# Substitutions in a minibinder against a COQ10 START domain protein

The target is a coenzyme Q-binding protein of the COQ10 START domain family, or possibly one domain of it. Its binding site comprises an exposed strand edge, the adjoining sheet face and a nearby helical stretch.

Target sequence: MPTLTSGLRNLLRLTVDTDPFLIGLTFMLHQYREQGTFLCSPNEVFQIVIDVERYPDFVPWCKAVYIKEKINNQMVVDLLAAFHGIKGKYTSEVTFLSPSGTNEGWIKAVSSNGIFKHLYNEWQFIPIDENKTMVKFYIEFKFKSNSFSTLLNSVYKYTQSKIIAAFKDRAESLAKQKLS

Starting minibinder, 69 residues: MKTAEEIFEEFREQGYKVIFTKRPDGRVSARLVRDDGTAFAFSNRDQIKALTKAKTPEELFNLMYEIME

A model of the two together, with the target as the first chain:
């Protein structure tokens, strides 16, 4: 996985050598990617991720979730995030497609409210075999307020780097419950 | 003052299923779920006493945000 430093350096070389305003906007856009292999079926991993009402049980930064609407392959979700004395809330519009056979599944979330001027989050669930799934996670966002952006960026970046691990631990815990 | 159990019972009377989950750290989380797919979930039921004025999941969510640090 490329680091933020390496991707940012390339962008700065190509697009912003002469424009300090564009450099400032670039430093405020936050992007993060992670992937991992889960030892469970694609549908099982998909269900763990889409079951957002369980997030307060095992996602450290997630304190509350309110599913306001759930219709077909869409839902509207309010989230309350808190970490080390920093708190925020936002509403996310979620769309999704379950994996089926060899076809990958996905979850996409967008938000332009609460603490976020812009948020896009994507999960991909790529079948490797019946009990093995490649999961790809991507998120990009900008905060609405510059006065807190540096502090929130540090806290949020730390939290995001642990997101796949939390879901892996959840998947393993649920698998152990089935065998006992 | 209302107890946490009295608050949960009021939500049950409004048609919510109230579900408790024991976390690995020993704390209990709660979920309020209705048949239409709406749901409210939070990580620390001990804070519910401070939320005694909430009559809907939306109000509970907003009150929880206000009291968190």
């Amino acid at each position: 996985m490329p680091t933020l430093t390496s991707g940012l350096r390339n962008l700065l070389r190509l697009t912003v050598d002469t424009d300090p305003f564009l450099i400032g906007l670039t430093f405020m856009l936050h992007q993060y990617r992670e992937q991992g292999t889960f030892l469970c079926s694609p549908n099982e991993v998909f269900q763990i991720v889409i079951d957002v009402e369980r997030y307060p049980d095992f996602v450290p930064w997630c304190k509350a979730v309110y599913i306001k609407e759930k219709i077909n392959n869409q839902m509207v979700v309010d989230l309350l995030a808190a970490f080390h004395g920093i708190k925020g809330k936002y509403t996310s519009e979620v769309t999704f497609l379950s994996p089926s056979g060899t076809n990958e599944g996905w979850i996409k979330a967008v938000s332009s409210n609460g603490i976020f001027k812009h948020l896009y989050n994507e999960w991909q669930f790529i079948p490797i075999d019946e009990n093995k799934t490649m999961v790809k996670f991507y998120i990009e966002f900008k905060f609405k307020s510059n006065s807190f952006s540096t502090l929130l960026n540090s806290v949020y970046k730390y939290t995001q780097s642990k997101i796949i691990a939390a879901f892996k631990d959840r998947a393993e815990s649920l698998a152990k419950q089935k065998l006992s | 003052m209302k107890t946490a159990e009295e608050i949960f019972e009021e939500f049950r009377e409004q048609g919510y299923k109230v579900i408790f989950t024991k976390r690995p750290d020993g704390r209990v989380s709660a979920r309020l779920v209705r048949d239409d797919g709406t749901a409210f979930a939070f990580s620390n039921r001990d804070q519910i006493k401070a939320l005694t004025k909430a009559k809907t999941p939306e109000e509970l969510f907003n009150l929880m945000y206000e009291i968190m640090e």

The binder's third strand pairs with the target's edge from K63 to I67. Its first two strands face target E53 to D57, and its third helix lies across the sheet around target L80.

All structures and binding outcomes here are computed, not measured. Each round modifies the incumbent, the best design so far, and substitutions always refer to the binder.

## Round 1: R31N, A39L, M64I

Binder R31, on the second strand, forms a salt bridge with target E53 and lies against R54. Third-strand A39 touches target E53 and pairs backbones with I67, while helical M64 grazes the sheet.

These substitutions yield a binder predicted to grip far less firmly than the incumbent. No reliable bound arrangement emerges; losing the salt bridge may contribute.

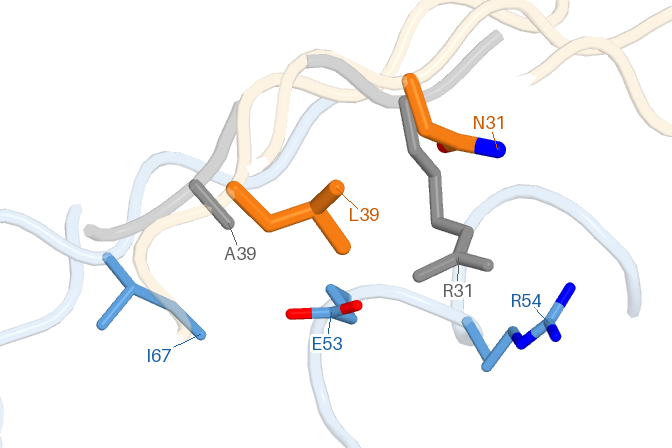
A39L and R31N overlaid on the incumbent's pose near target E53, R54 and I67, with old side chains gray, new ones orange and target residues blue. Dashes in these pictures mark polar contacts in a single prediction; the description keeps to bonds found in a majority of the models.

## Round 2: V33M, F40M, A41K, F61H

In the binder's sheet, V33 skims target E53, F40 contacts target A64 and Y66, and A41 meets target E53 and P56. Third-helix F61 rests on target A64, D78, L79, L80 and K89.

The prediction marks this as a much worse binder, with no dependable placement. Lysine may crowd the target helix, and histidine offers the sheet a more polar ring.

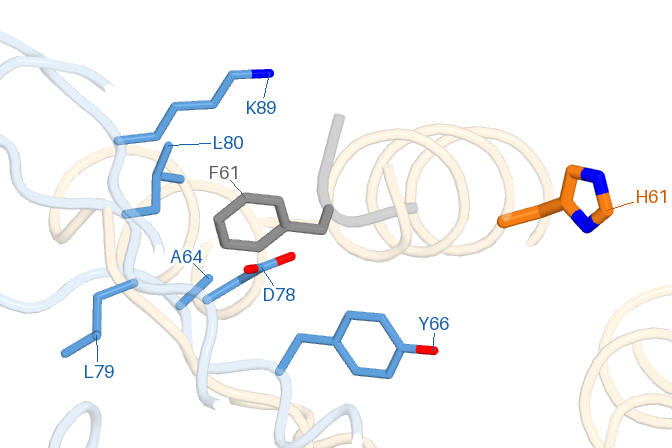
F61H overlaid on the incumbent's pose among target A64, Y66, L80 and K89.

## Round 3: A39L, F42Y

Both positions are on the third strand, A39 beside target E53 and I67, and F42 lightly touching target P56, K63 and A64.

Versus the incumbent, the variant is expected to bind far more weakly. Its position is uncertain, so contacts cannot say whether leucine's bulk or tyrosine's hydroxyl is responsible.

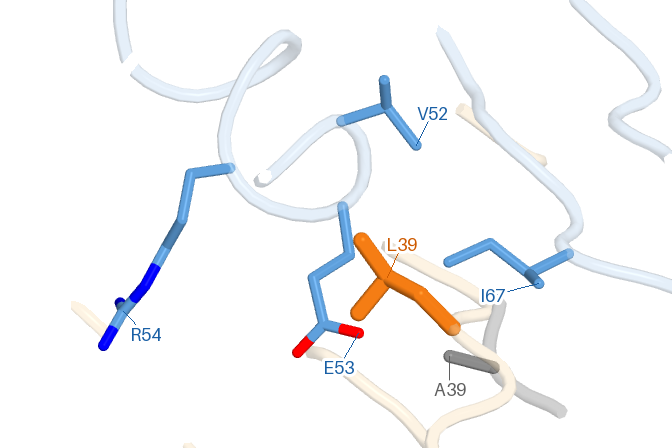
A39L overlaid on the incumbent's pose beside target E53, R54 and I67.

## Round 4: A41S, S43V, L51I, M64L

Binder A41 and the loop residue S43 pair with the backbones of target V65 and K63, respectively, and both touch target P56. Binder L51 has no steady contact, and M64 only marginal ones.

Computationally, this variant binds far more favorably than the incumbent and replaces it. S41 adds a hydrogen bond to the target's E53 backbone, and V43 leans on target K63, with strand pairing intact. Binder I51 and L64 remain peripheral, and T21 loses its bond to target R54. Serine plausibly anchors the helix with little added bulk, though its effect is not isolated.

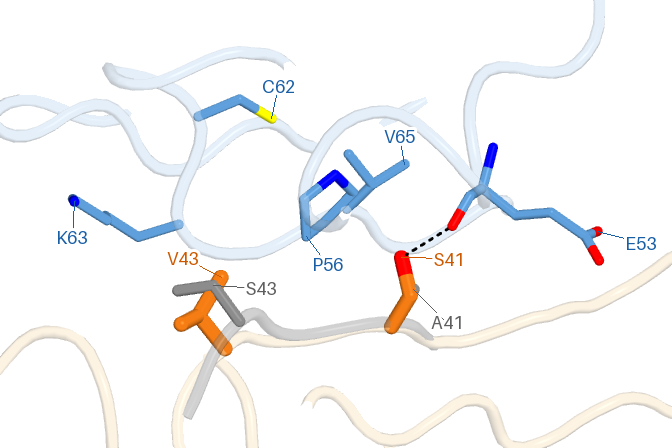
A41S and S43V with target E53, P56, K63 and V65.

## Round 5: V33I, F61Y, Y65F

V33 brushes target E53, and F61 covers the patch around target A64 and L80. One helical turn later, Y65 lies on target L80 and K87 to K89.

Judged against the incumbent, the variant's modelled hold is far looser. Y61 bonds to the target's L79 backbone but leaves A64, while binder F65 and I33 retain their predecessors' contacts. A hydroxyl may be unwelcome at 61, useful at 65, or both.

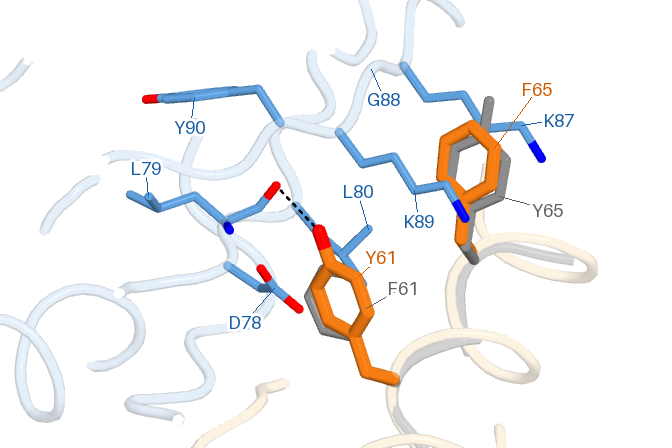
F61Y and Y65F against target L79, L80, K87 and K89.

## Round 6: S41A, V43S, Q47M, I51A

S41 bonds to the target's E53 backbone and V43 to that of K63; both revert to their starting residues. Binder Q47 and I51 make no lasting contact.

In predicted binding, this set is far inferior to the incumbent. Both bonds disappear, and their loss apparently outweighs new backbone contacts from S43 to target P56 and R23 to target D57, plus M47 touching target K63.

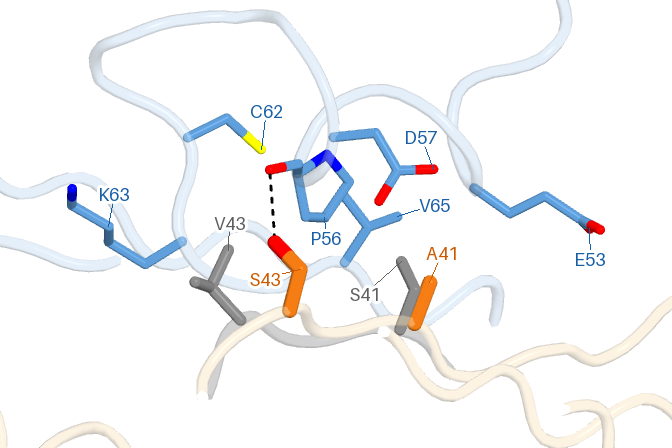
S41A and V43S near target E53, P56, D57 and K63.

## Round 7: R23K, R31K

First-strand R23 bonds to the target's P56 backbone and touches D57. Binder R31 bridges to target E53.

The lysines yield a binder expected to grip much less firmly than the incumbent, without a settled pose. Charge is conserved, suggesting that arginine's reach or branched hydrogen-bonding group matters at one or both sites.

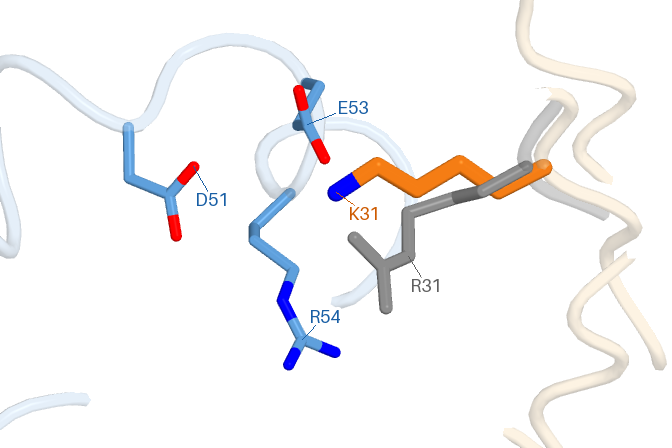
R31K overlaid on the incumbent's pose near target D51, E53 and R54.

## Round 8: R23K, G37H, V43L, L64A

R23 engages target P56 and D57, and V43 target K63. G37 only grazes target I67 and K70, as L64 does target L80.

The computed verdict is a much worse binder than the incumbent. No trustworthy complex is available to explain why, although R23K recurs from the previous round.

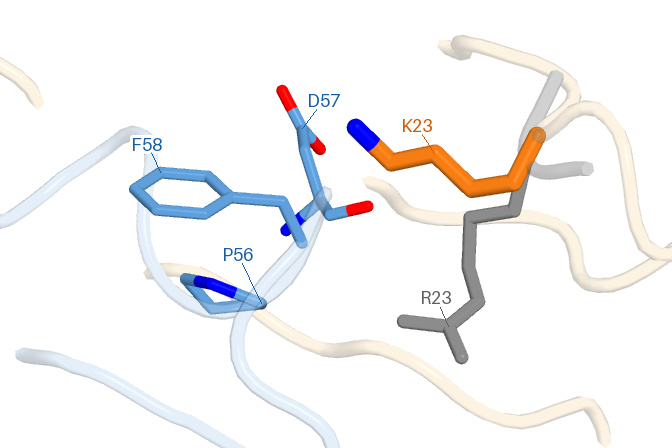
R23K overlaid on the incumbent's pose beside target P56, D57 and F58.

## Round 9: S29D, F61R

Second-strand S29 hydrogen-bonds to target D57, while F61 sits on the sheet around target L80.

Set against the incumbent, the variant is predicted to bind far more weakly and cannot be placed reliably. Aspartate probably repels target D57, and arginine brings charge to a largely nonpolar contact.

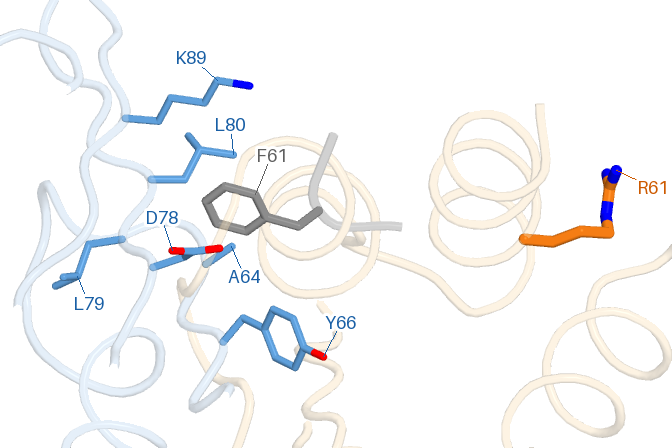
F61R overlaid on the incumbent's pose among target A64, D78, L80 and K89.

## Round 10: S29D, V33T, F61L, Y65E

S29 bonds to target D57 and V33 skims target E53. The rings of F61 and Y65 share target L80 and K89.

Computationally, this binder compares very unfavorably with the incumbent, and its docking is unresolved. Removing both rings likely strips away packing surface, while D29 again faces a like charge.

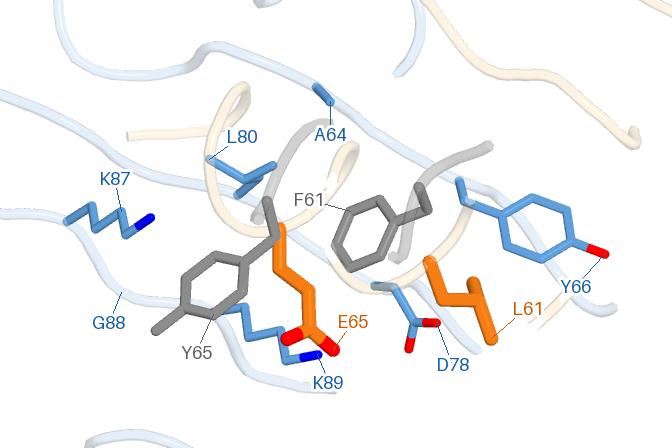
F61L and Y65E overlaid on the incumbent's pose over target A64, L80, K87 and K89.

## Round 11: F40L, M68V

F40 rests on target Y66. Near the binder's end, M68 touches target K63, L80 and A82 and makes a backbone hydrogen bond to target K87.

Judged against the incumbent, the predicted hold is firmer, and both substitutions carry forward. L40 still meets target Y66, and V68 keeps target L80 and K87. Binder F61 now also reaches target Y66, so smaller neighbors may let the helix settle better.

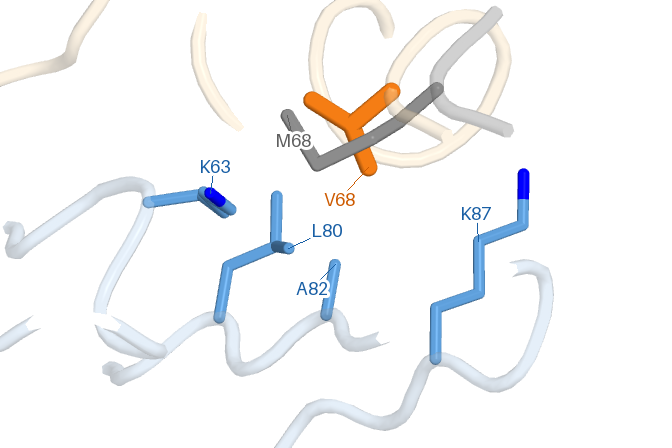
M68V with target K63, L80, A82 and K87.

## Round 12: T38E, E58K, I67V

Third-strand T38 lightly contacts target I67 to E69. On the third helix, E58 lies against target Y66, and the binder's I67 brushes target K87.

In modelled binding, the variant is superior to the incumbent and succeeds it. E38 hydrogen-bonds to target Y66, and K58 keeps that ring contact while adding a salt bridge to target D78. Binder F61 gains target V65, binder V67 has no steady contact, and binder E66 loses a backbone bond to target K87. The new polar pairings are the likeliest explanation.

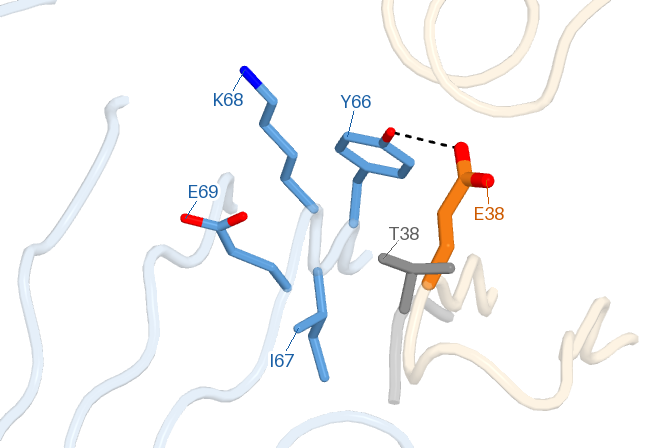
T38E beside target Y66, I67, K68 and E69.

## Round 13: G37A, F42Y, Y65D, V68Q

G37 skims target I67 and K70, and F42 touches target A64. Binder Y65 and V68 both engage target L80 and K87.

The result is a binder predicted to grip far less firmly than the incumbent, with no clear bound position. Polar replacements at 65 and 68 may cover target L80 poorly.

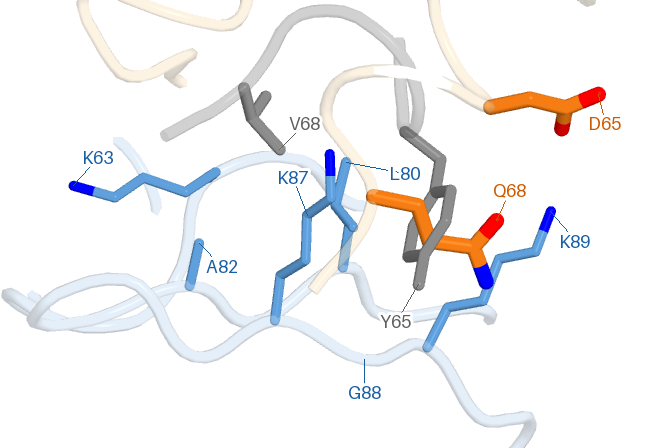
Y65D and V68Q overlaid on the incumbent's pose near target K63, L80 and K87.

## Round 14: R31Y, F61L, E66A

R31 pairs with target E53, F61 spans target A64 to Y66 and D78 to L80, and binder E66 just reaches target K87.

This is computed to be a much worse binder than the incumbent, of uncertain placement. Tyrosine cannot supply the salt bridge, and leucine may underfill the ring's space.

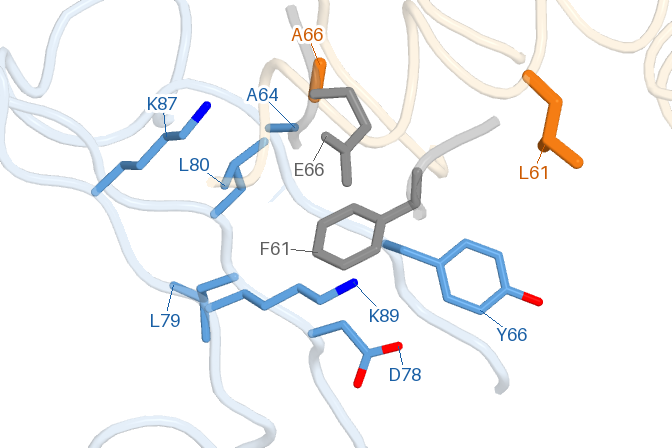
F61L and E66A overlaid on the incumbent's pose near target Y66, L80 and K87.

## Round 15: R31I, F42H, F61L

R31 lies against target E53 and R54, while binder F42 and F61 both contact target A64.

Relative to the incumbent, predicted binding is far weaker, and no convincing pose appears. As in round 14, both the salt bridge and the ring at 61 are removed, so their contributions remain entangled.

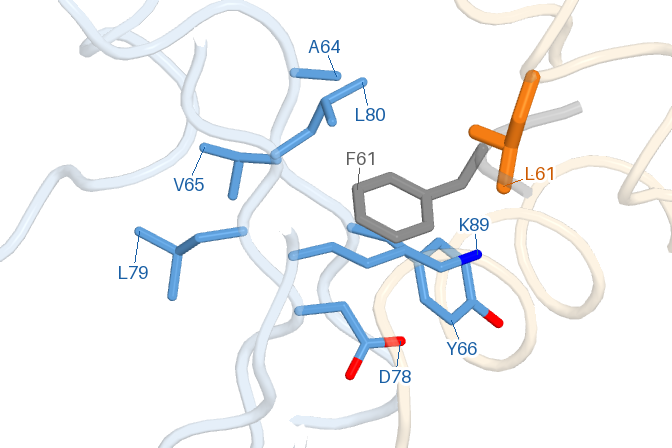
F61L overlaid on the incumbent's pose among target A64, V65, Y66 and L80.

## Round 16: R23H, E38W, E66D

R23 bonds to the target's P56 backbone and E38 to target Y66. Binder E66 scarcely meets target K87.

Computationally, the variant binds far less favorably than the incumbent. H23 bonds to target D57 instead, W38 turns to target K68, D66 stays marginal, and binder V68 gains target A82. The new contacts apparently fail to replace the original hydrogen bonds.

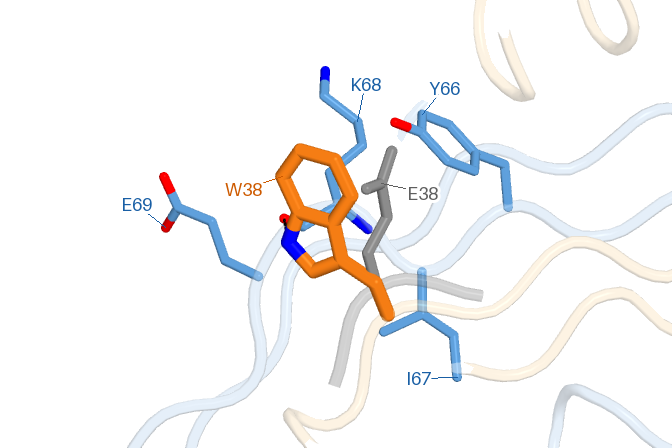
E38W beside target Y66, I67, K68 and E69.

## Round 17: A39Y, S41V

A39 and S41 pair with target I67 and V65, respectively. Both touch target E53, whose backbone also bonds with the serine.

Beside the incumbent, the variant's expected hold is far looser. Strand pairing survives and Y39 adds packing against target I67, but the serine's bond is gone and binder R31 leaves target R54. The missing hydroxyl or crowding by tyrosine could be responsible.

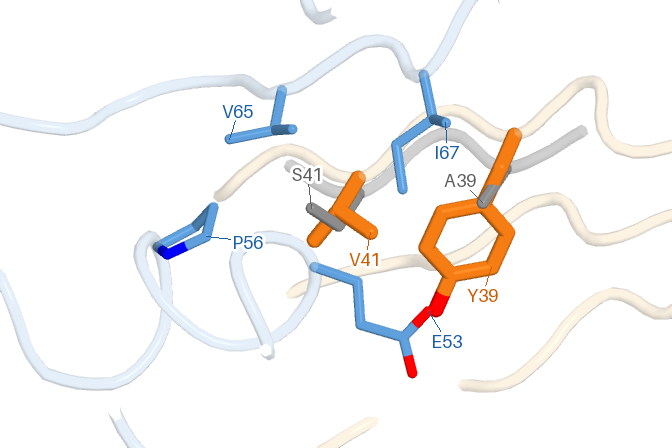
S41V and A39Y with target E53, P56, V65 and I67.

## Round 18: A39G, F42L, F61R, L64K

A39 pairs with target I67, F42 touches target A64, and F61 covers the adjacent sheet. Binder L64 brushes target A64 and L80.

For binding, these substitutions are predicted to leave the design far inferior to the incumbent, with no well-defined complex. Glycine may loosen the strand, and the new charges may disrupt nonpolar packing.

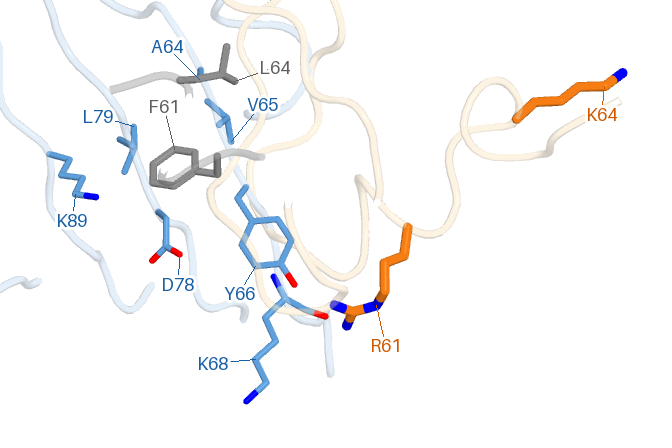
F61R and L64K overlaid on the incumbent's pose near target A64, Y66, D78 and K89.

## The resulting design

The best design is the round 12 variant, carrying T38E, F40L, A41S, S43V, L51I, E58K, M64L, I67V and M68V. It is predicted to bind far better than the start, with a confidently modelled interface.

Final sequence: MKTAEEIFEEFREQGYKVIFTKRPDGRVSARLVRDDGEALSFVNRDQIKAITKAKTPKELFNLLYEVVE

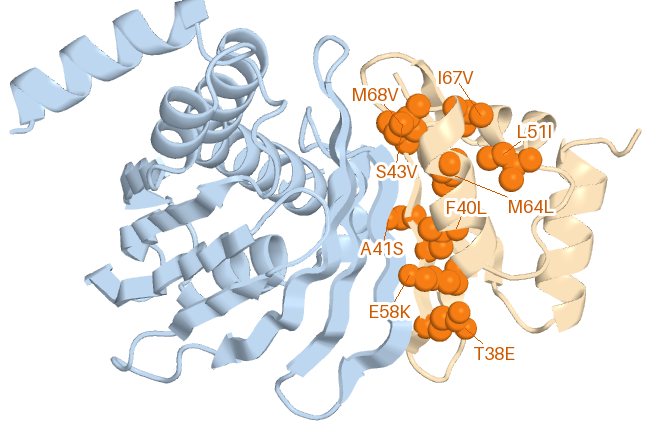
The whole final complex, with the target pale blue, the binder pale orange and side chains that differ from the start as orange spheres.

## What this target wants

The predictions favor a binder strand paired with target K63, V65 and I67, with alanine at 39, serine at 41 to reach the target's E53 backbone, and valine at 43. Facing the target's acidic E53 and D57, they favor arginine at 31, a neutral hydrogen-bond donor at 29, and arginine at 23, which reaches the target's P56 backbone.

Over the sheet around target A64 and L80, the preferred binder residues are aromatic F42, F61 and Y65, flanked by aliphatic L40 and V68. At the rim, glutamate at 38 suits target Y66 and lysine at 58 suits target D78.

The predictions disfavor bulky residues at 39 or 41, glycine at 39, acids at 29 or 65, tryptophan at 38, and even conservative replacements of binder R23, R31, F42, F61 or Y65. Every round combines substitutions, so these preferences are inferred from groups of changes.